Our target was the Ig-like V-type domain of human CD160 antigen.

Its sequence: GCINITSSASQEGTRLNLICTVWHKKEEAEGFVVFLCKDRSGDCSPETSLKQLRLKRDPGIDGVGEISSQLMFTISQVTPLHSGTYQCCARSQKSGIRLQGHFFSILFT

The starting minibinder: MKRRIRRLLRIKGRYTIFVVSPSERLIRELRDIAKDYFTARGIEHRIEVRKLKNGSYRLIVERLQ

The predicted pose of the binder on its target:
């Protein structure tokens, strides 16, 4: 179906993986940037993000429907300093469309 | 921590809050605060508490609308 973005997290002991997932058709990947923000101060943008991933067109794969692309941000040892509110976002440079995931907050005590 | 979670609960729209603490008592208090907040406002939610291998407790609070 539609291009969308979700956020998720997985934890293995003290390691925390924050994962942004974009579902898209293979031919629609060109021009998308996926990025993860930590902040509650307005715009989530690639310039202020913790990490970004520019999606690439896969020349060898086609016609199978939607695929997913993932940006993973790993915190090797979670501490209270990593507490905060995170958001996965994506932006298409071709169409100017912006995708915003829901807020994901971590409180470590 | 209670003030922090109350601030986060006021965010509009869907969200997820992860809390990890060695204190089961704190986790239960935070769970109750979140449940009371959503119930009082009729907000669809999911709340889960799990004991981790290292003895800590994890609270997940999801606002679904």
């Amino acid at each position: 179906g539609c291009i969308n973005i979700t956020s998720s997290a997985s934890q293995e002991g003290t390691r925390l993986n924050l994962i942004c997932t974009v579902w898209h058709k293979k031919e629609e990947a060109e021009g998308f940037v996926v990025f993860l923000c930590k902040d509650r101060s307005g715009d989530c943008s690639p310039e202020t993000s913790l990490k970004q991933l520019r999606l690439k067109r896969d020349p060898g794969i086609d016609g199978v429907g939607e695929i997913s692309s993932q940006l993973m941000f790993t915190i090797s040892q979670v501490t209270p300093l990593h507490s905060g509110t995170y958001q996965c976002c994506a932006r298409s440079q071709k169409s100017g469309i912006r995708l915003q995931g829901h807020f994901f907050s971590i409180l470590f005590t | 921590m209670k003030r922090r979670i109350r601030r986060l609960l006021r965010i509009k729209g869907r969200y997820t809050i992860f809390v990890v603490s060695p204190s089961e008592r704190l986790i239960r208090e935070l769970r109750d605060i979140a449940k009371d907040y959503f119930t009082a406002r009729g907000i669809e939610h999911r709340i889960e508490v799990r004991k981790l291998k290292n003895g800590s407790y994890r609270l997940i609070v999801e606002r679904l609308q």

Every structure and outcome I describe was computed, not measured.

The first mutant swapped R to K at position 14 of the binder, which neither helped nor hurt predicted binding. This loop arginine had rested against target H102, whereas lysine only grazed H102 and F103. Some packing elsewhere disappeared too, at no apparent cost. The starting sequence remained the working design.

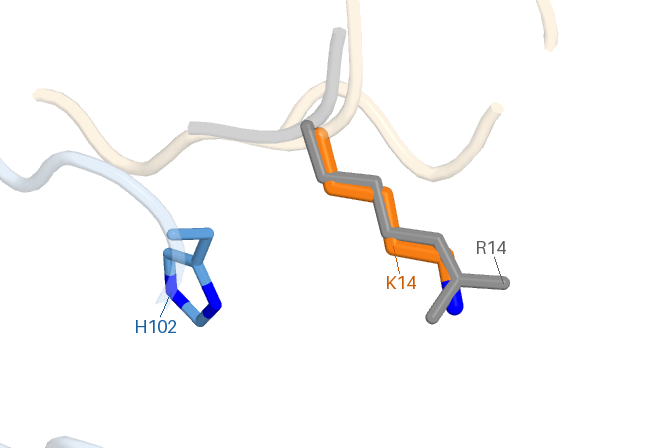
R to K at position 14 beside target H102, with the old side chain gray, the new one orange and the target residue blue. Each close-up shows one of several predicted models, with close polar atoms joined by dashes; the description keeps to bonds found in a majority of the models.

The binder with R to P at position 14 was predicted to underperform the working design. Where arginine had met target H102, there was now no reliable placement to inspect. Proline restricts the backbone, which may have disturbed this loop, and R14 stayed.

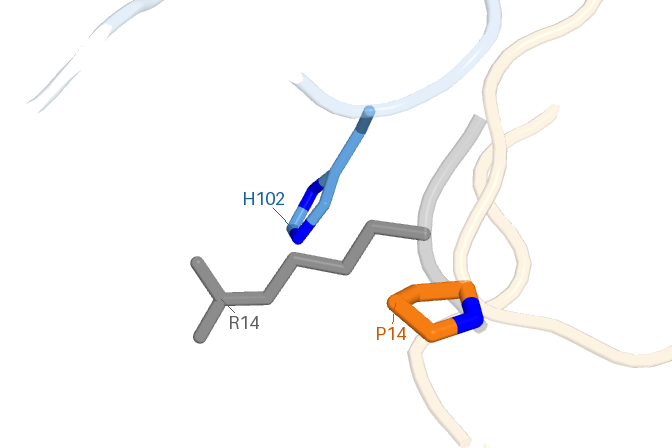
R to P at position 14, with target H102.

With F to M at position 18, the modelled complex seemed more tightly bound, and this became the working design. The residue sat in the binder's first strand, whose backbone hydrogen bonds to target S105 and L107 survived the swap. Phenylalanine had touched target F104 and I106, while methionine reached L16 and F108 as the binder shifted. Its flexible, nonpolar chain may have fitted that hydrophobic surface more easily.

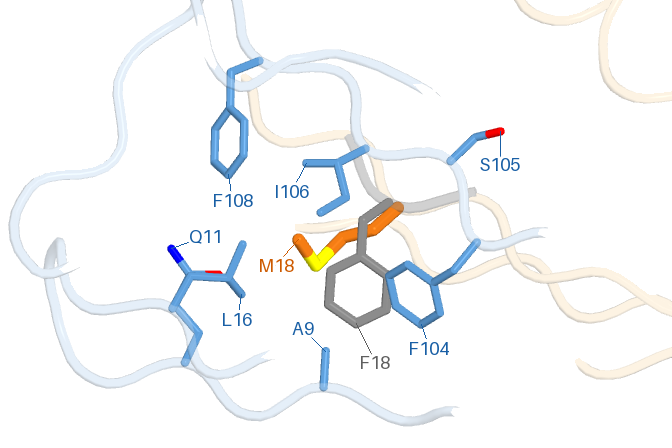
F to M at position 18, among target L16, F104, I106 and F108.

I'd call V to I at position 19 neutral for predicted binding. Both strand residues leaned on target L107. The binder moved and gained contacts, including a salt bridge from its K53 to target E12, but these brought no net benefit, so valine stayed.

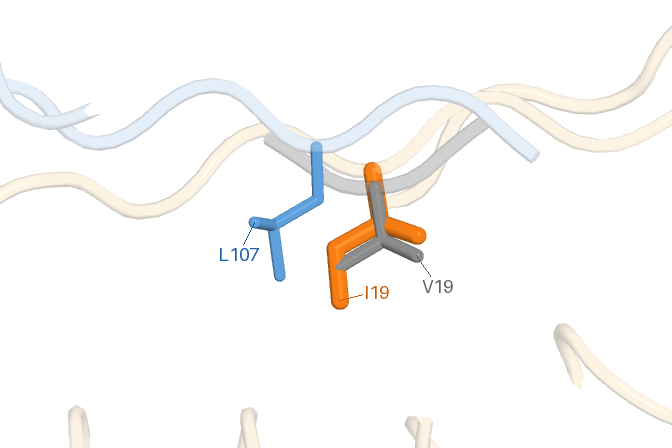
V to I at position 19, with target L107.

If the binder carried M to L at position 18, its affinity was expected to hold steady. Leucine kept the backbone bonds and, in a shifted pose, exchanged target L16 and F108 for F104. One hydrophobic contact apparently stood in for another, and methionine was retained.

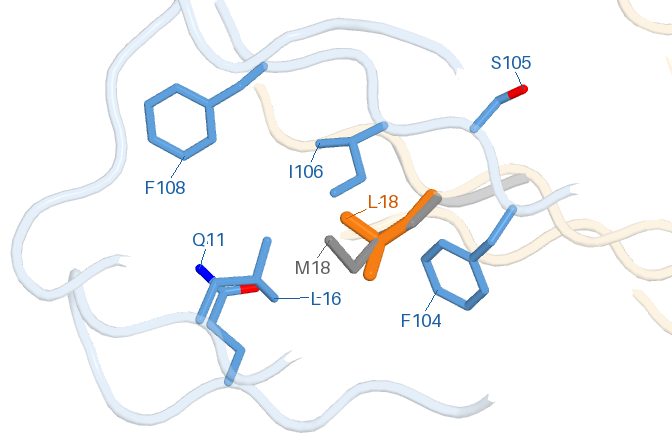
M to L at position 18, near target L16, F104 and F108.

Swapping M to I at position 18 greatly impaired predicted binding. Methionine's contacts with target L16 and F108 gave way to an arrangement too uncertain to interpret. Unlike leucine, isoleucine branches right beside the backbone, so I suspect its shape was the problem.

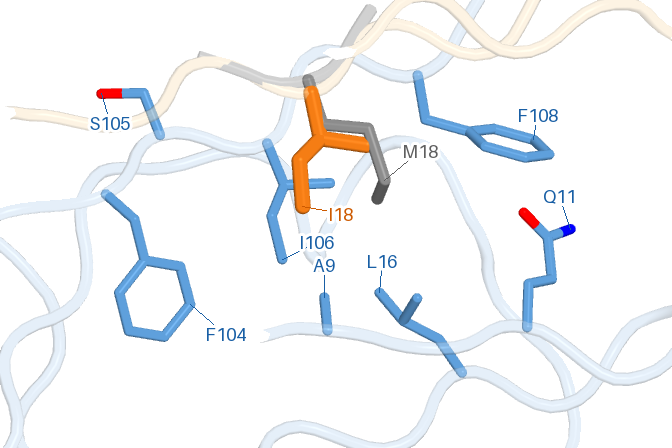
M to I at position 18, near target L16, F104, I106 and F108.

Binding was next computed for P to H at position 22, and the swap hurt. Both loop residues only brushed target T109. However, the binder shifted, bringing its R4 and R7 close to target R40. Repulsion between those positive charges may have contributed, as may the loss of proline's rigidity.

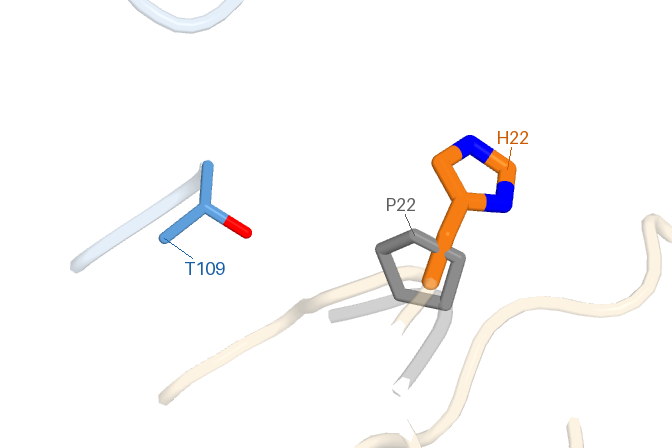
P to H at position 22, with target T109.

The mutant with I to R at position 11 was predicted to outbind the working design, and replaced it. Isoleucine in this loop had lain against target R40, but the binder repositioned and arginine lay against F103. Arginine's long chain and flat charged tip can pack well on an aromatic ring, which may explain the gain.

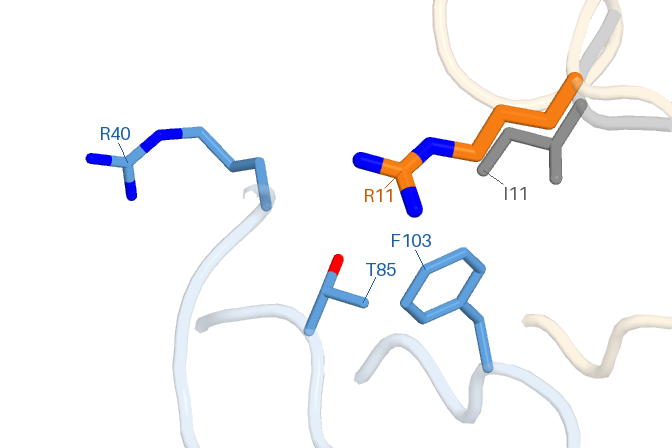
I to R at position 11, among target R40, T85 and F103.

With V to I at position 20, the modelled complex seemed just as tightly bound. Isoleucine preserved the strand's backbone pairing with target L107 and T109 and its packing against F108, though an additional hydrogen bond to T109 disappeared. The extra carbon offered no evident advantage, and valine stayed.

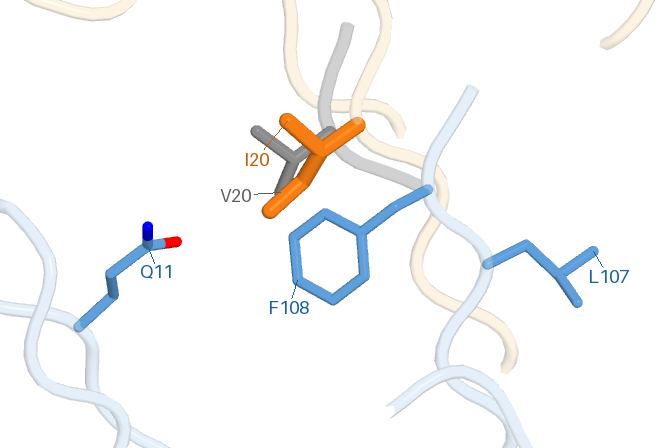
V to I at position 20, near target Q11, L107 and F108.

R to P at position 14 came up again, now alongside binder R11 and M18, and I'd call it neutral for predicted binding. Proline met target H102 as arginine had, although binder R11 lost touch with target F103. The swap was not kept, but it suggested that proline's earlier cost depended on the surrounding sequence.

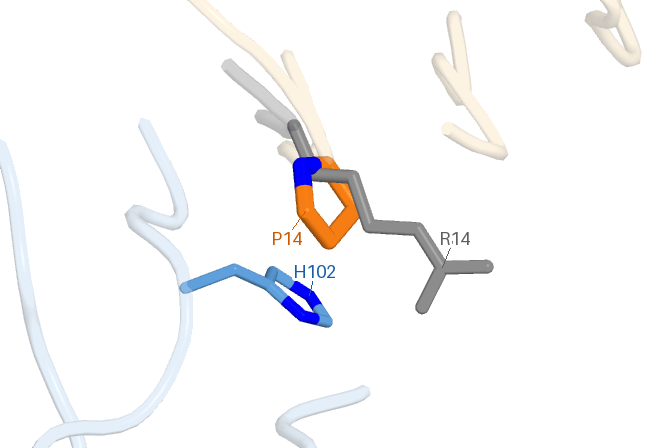
R to P at position 14, beside target H102.

With the binder carrying L to N at position 8, affinity was expected to fall. Leucine, in the first helix, had covered target S105 and L107. Asparagine hydrogen-bonded to S105 but left L107, as did binder R4, while binder R11 moved from target F103 to T85. The new polar contacts apparently could not repay the lost packing.

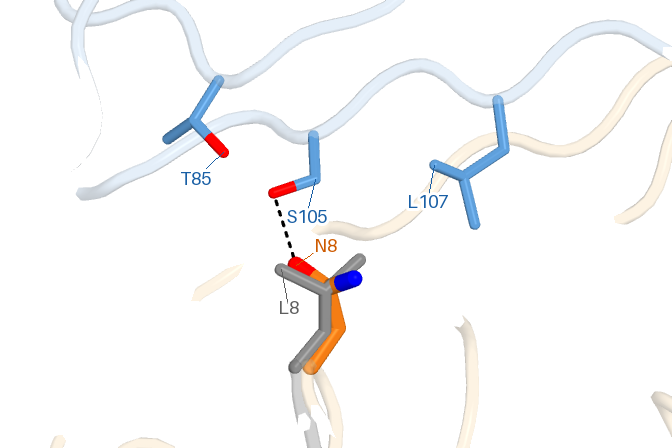
L to N at position 8, near target T85, S105 and L107.

Swapping M to F at position 18 severely impaired predicted binding. In this working design, methionine rested on target I106, while phenylalanine yielded no trustworthy pose. The starting binder had accommodated the same residue, so context probably mattered, but the contacts did not explain so large a drop.

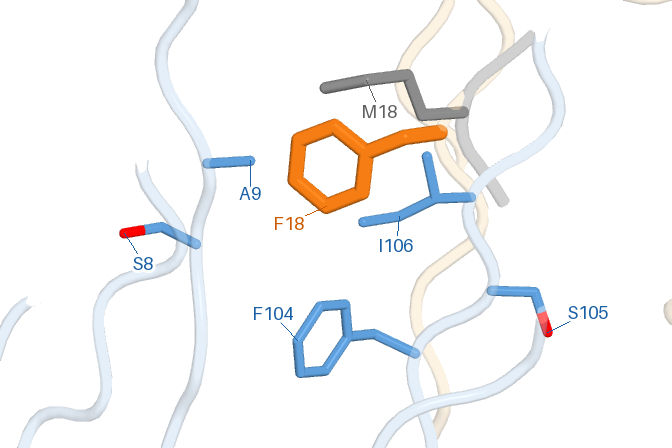
M to F at position 18, near target A9, F104 and I106.

Binding was computed for V to W at position 19, which neither helped nor hurt. Tryptophan kept valine's contact with target L107 and added packing and a hydrogen bond at T109. Meanwhile, binder S21 lost its bond to T109 and binder M1 left L107. Gains and losses may have cancelled, and valine remained.

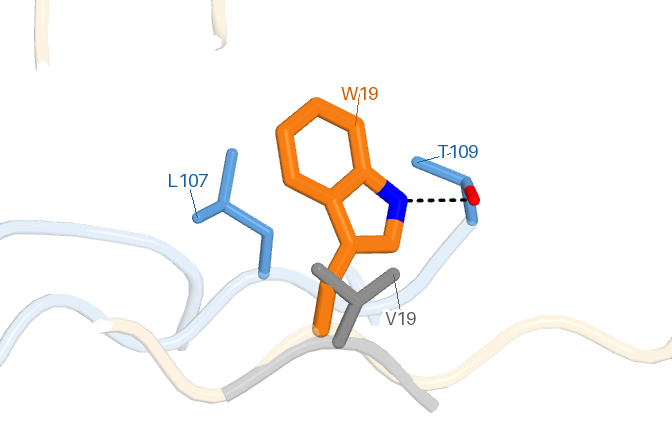
V to W at position 19, with target L107 and T109.

The binder with M to Q at position 18 fell short of the working design in predicted binding. Its backbone bonds held, but packing on target I106 vanished, and binder R11 lost target F103. Glutamine is about as long as methionine, so its polar amide was the likely mismatch for this oily patch.

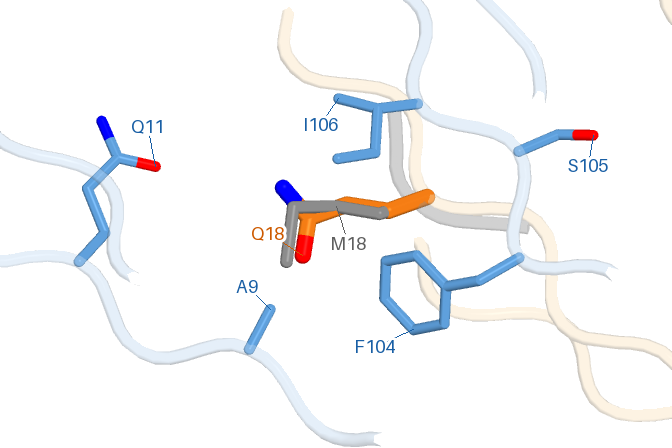
M to Q at position 18, near target F104, S105 and I106.

With R to H at position 4, the modelled complex seemed no tighter or looser. This helix arginine had pressed against target L107, whereas histidine only skimmed L107 and R40. New contacts elsewhere, including binder M18 with target F108, may have compensated. The working design kept arginine.

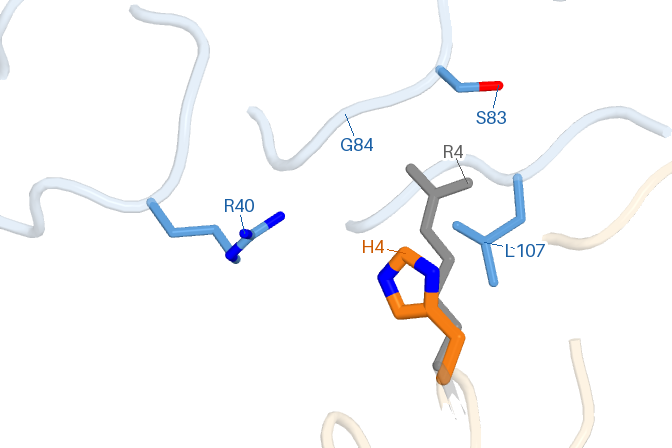
R to H at position 4, near target R40 and L107.

I'd call M to W at position 18 a slight winner for predicted binding, and it was carried forward. Tryptophan kept the backbone bonds and the contact with target I106 while extending to A9 and F104. Binder I17 also settled against target S105. The broad indole ring plausibly covered more of the hydrophobic patch, so phenylalanine's showing could not be blamed on bulk or aromaticity alone.

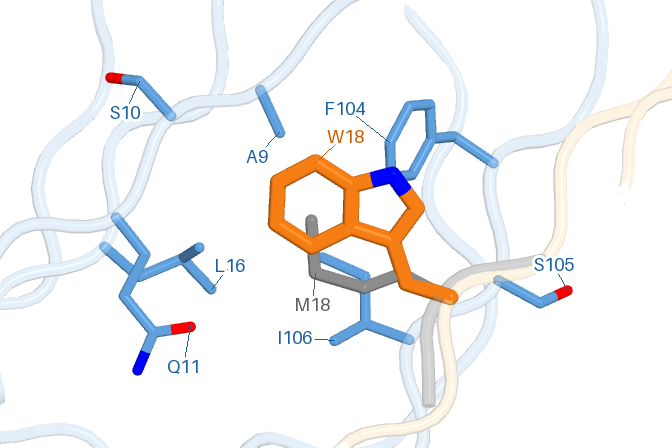
M to W at position 18, among target A9, F104, S105 and I106.

That mutant was the best design overall: MKRRIRRLLRRKGRYTIWVVSPSERLIRELRDIAKDYFTARGIEHRIEVRKLKNGSYRLIVERLQ

It differed from the start by I to R at position 11 and F to W at position 18. Its predicted binding was far better, with moderate confidence in the modelled interface.

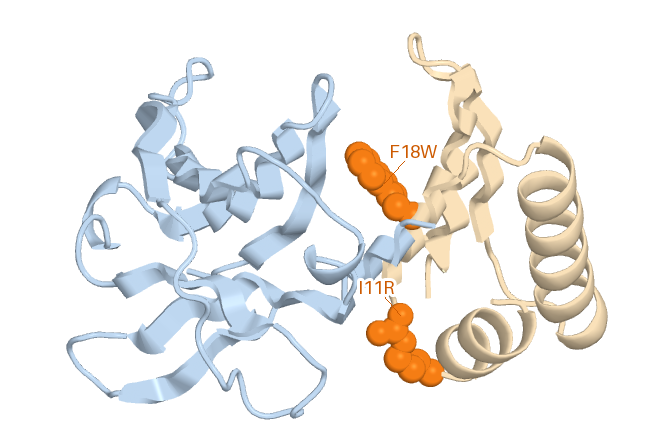
The whole final complex, with the target pale blue, the binder pale orange and the changed side chains, R11 and W18, as orange spheres.

So what did CD160 want from a binder? The predictions favored a strand paired with its own, with binder T16, W18 and V20 making backbone hydrogen bonds along target F103, S105, L107 and T109. At position 18, they favored a largely nonpolar side chain of suitable shape: tryptophan narrowly over methionine, with leucine matching methionine where it was tried. Around that strand, they preferred leucine at binder position 8 against target S105 and L107, and arginine at position 11 against target F103. Valine sufficed at positions 19 and 20, facing target L107 and F108 respectively.

The predictions argued against polar amides at binder positions 8 and 18, isoleucine or phenylalanine at 18, and histidine in place of proline at 22. Proline at 14 was at best neutral. They also gave no automatic reward for extra contacts, so each swap had to be judged by what happened across the whole interface.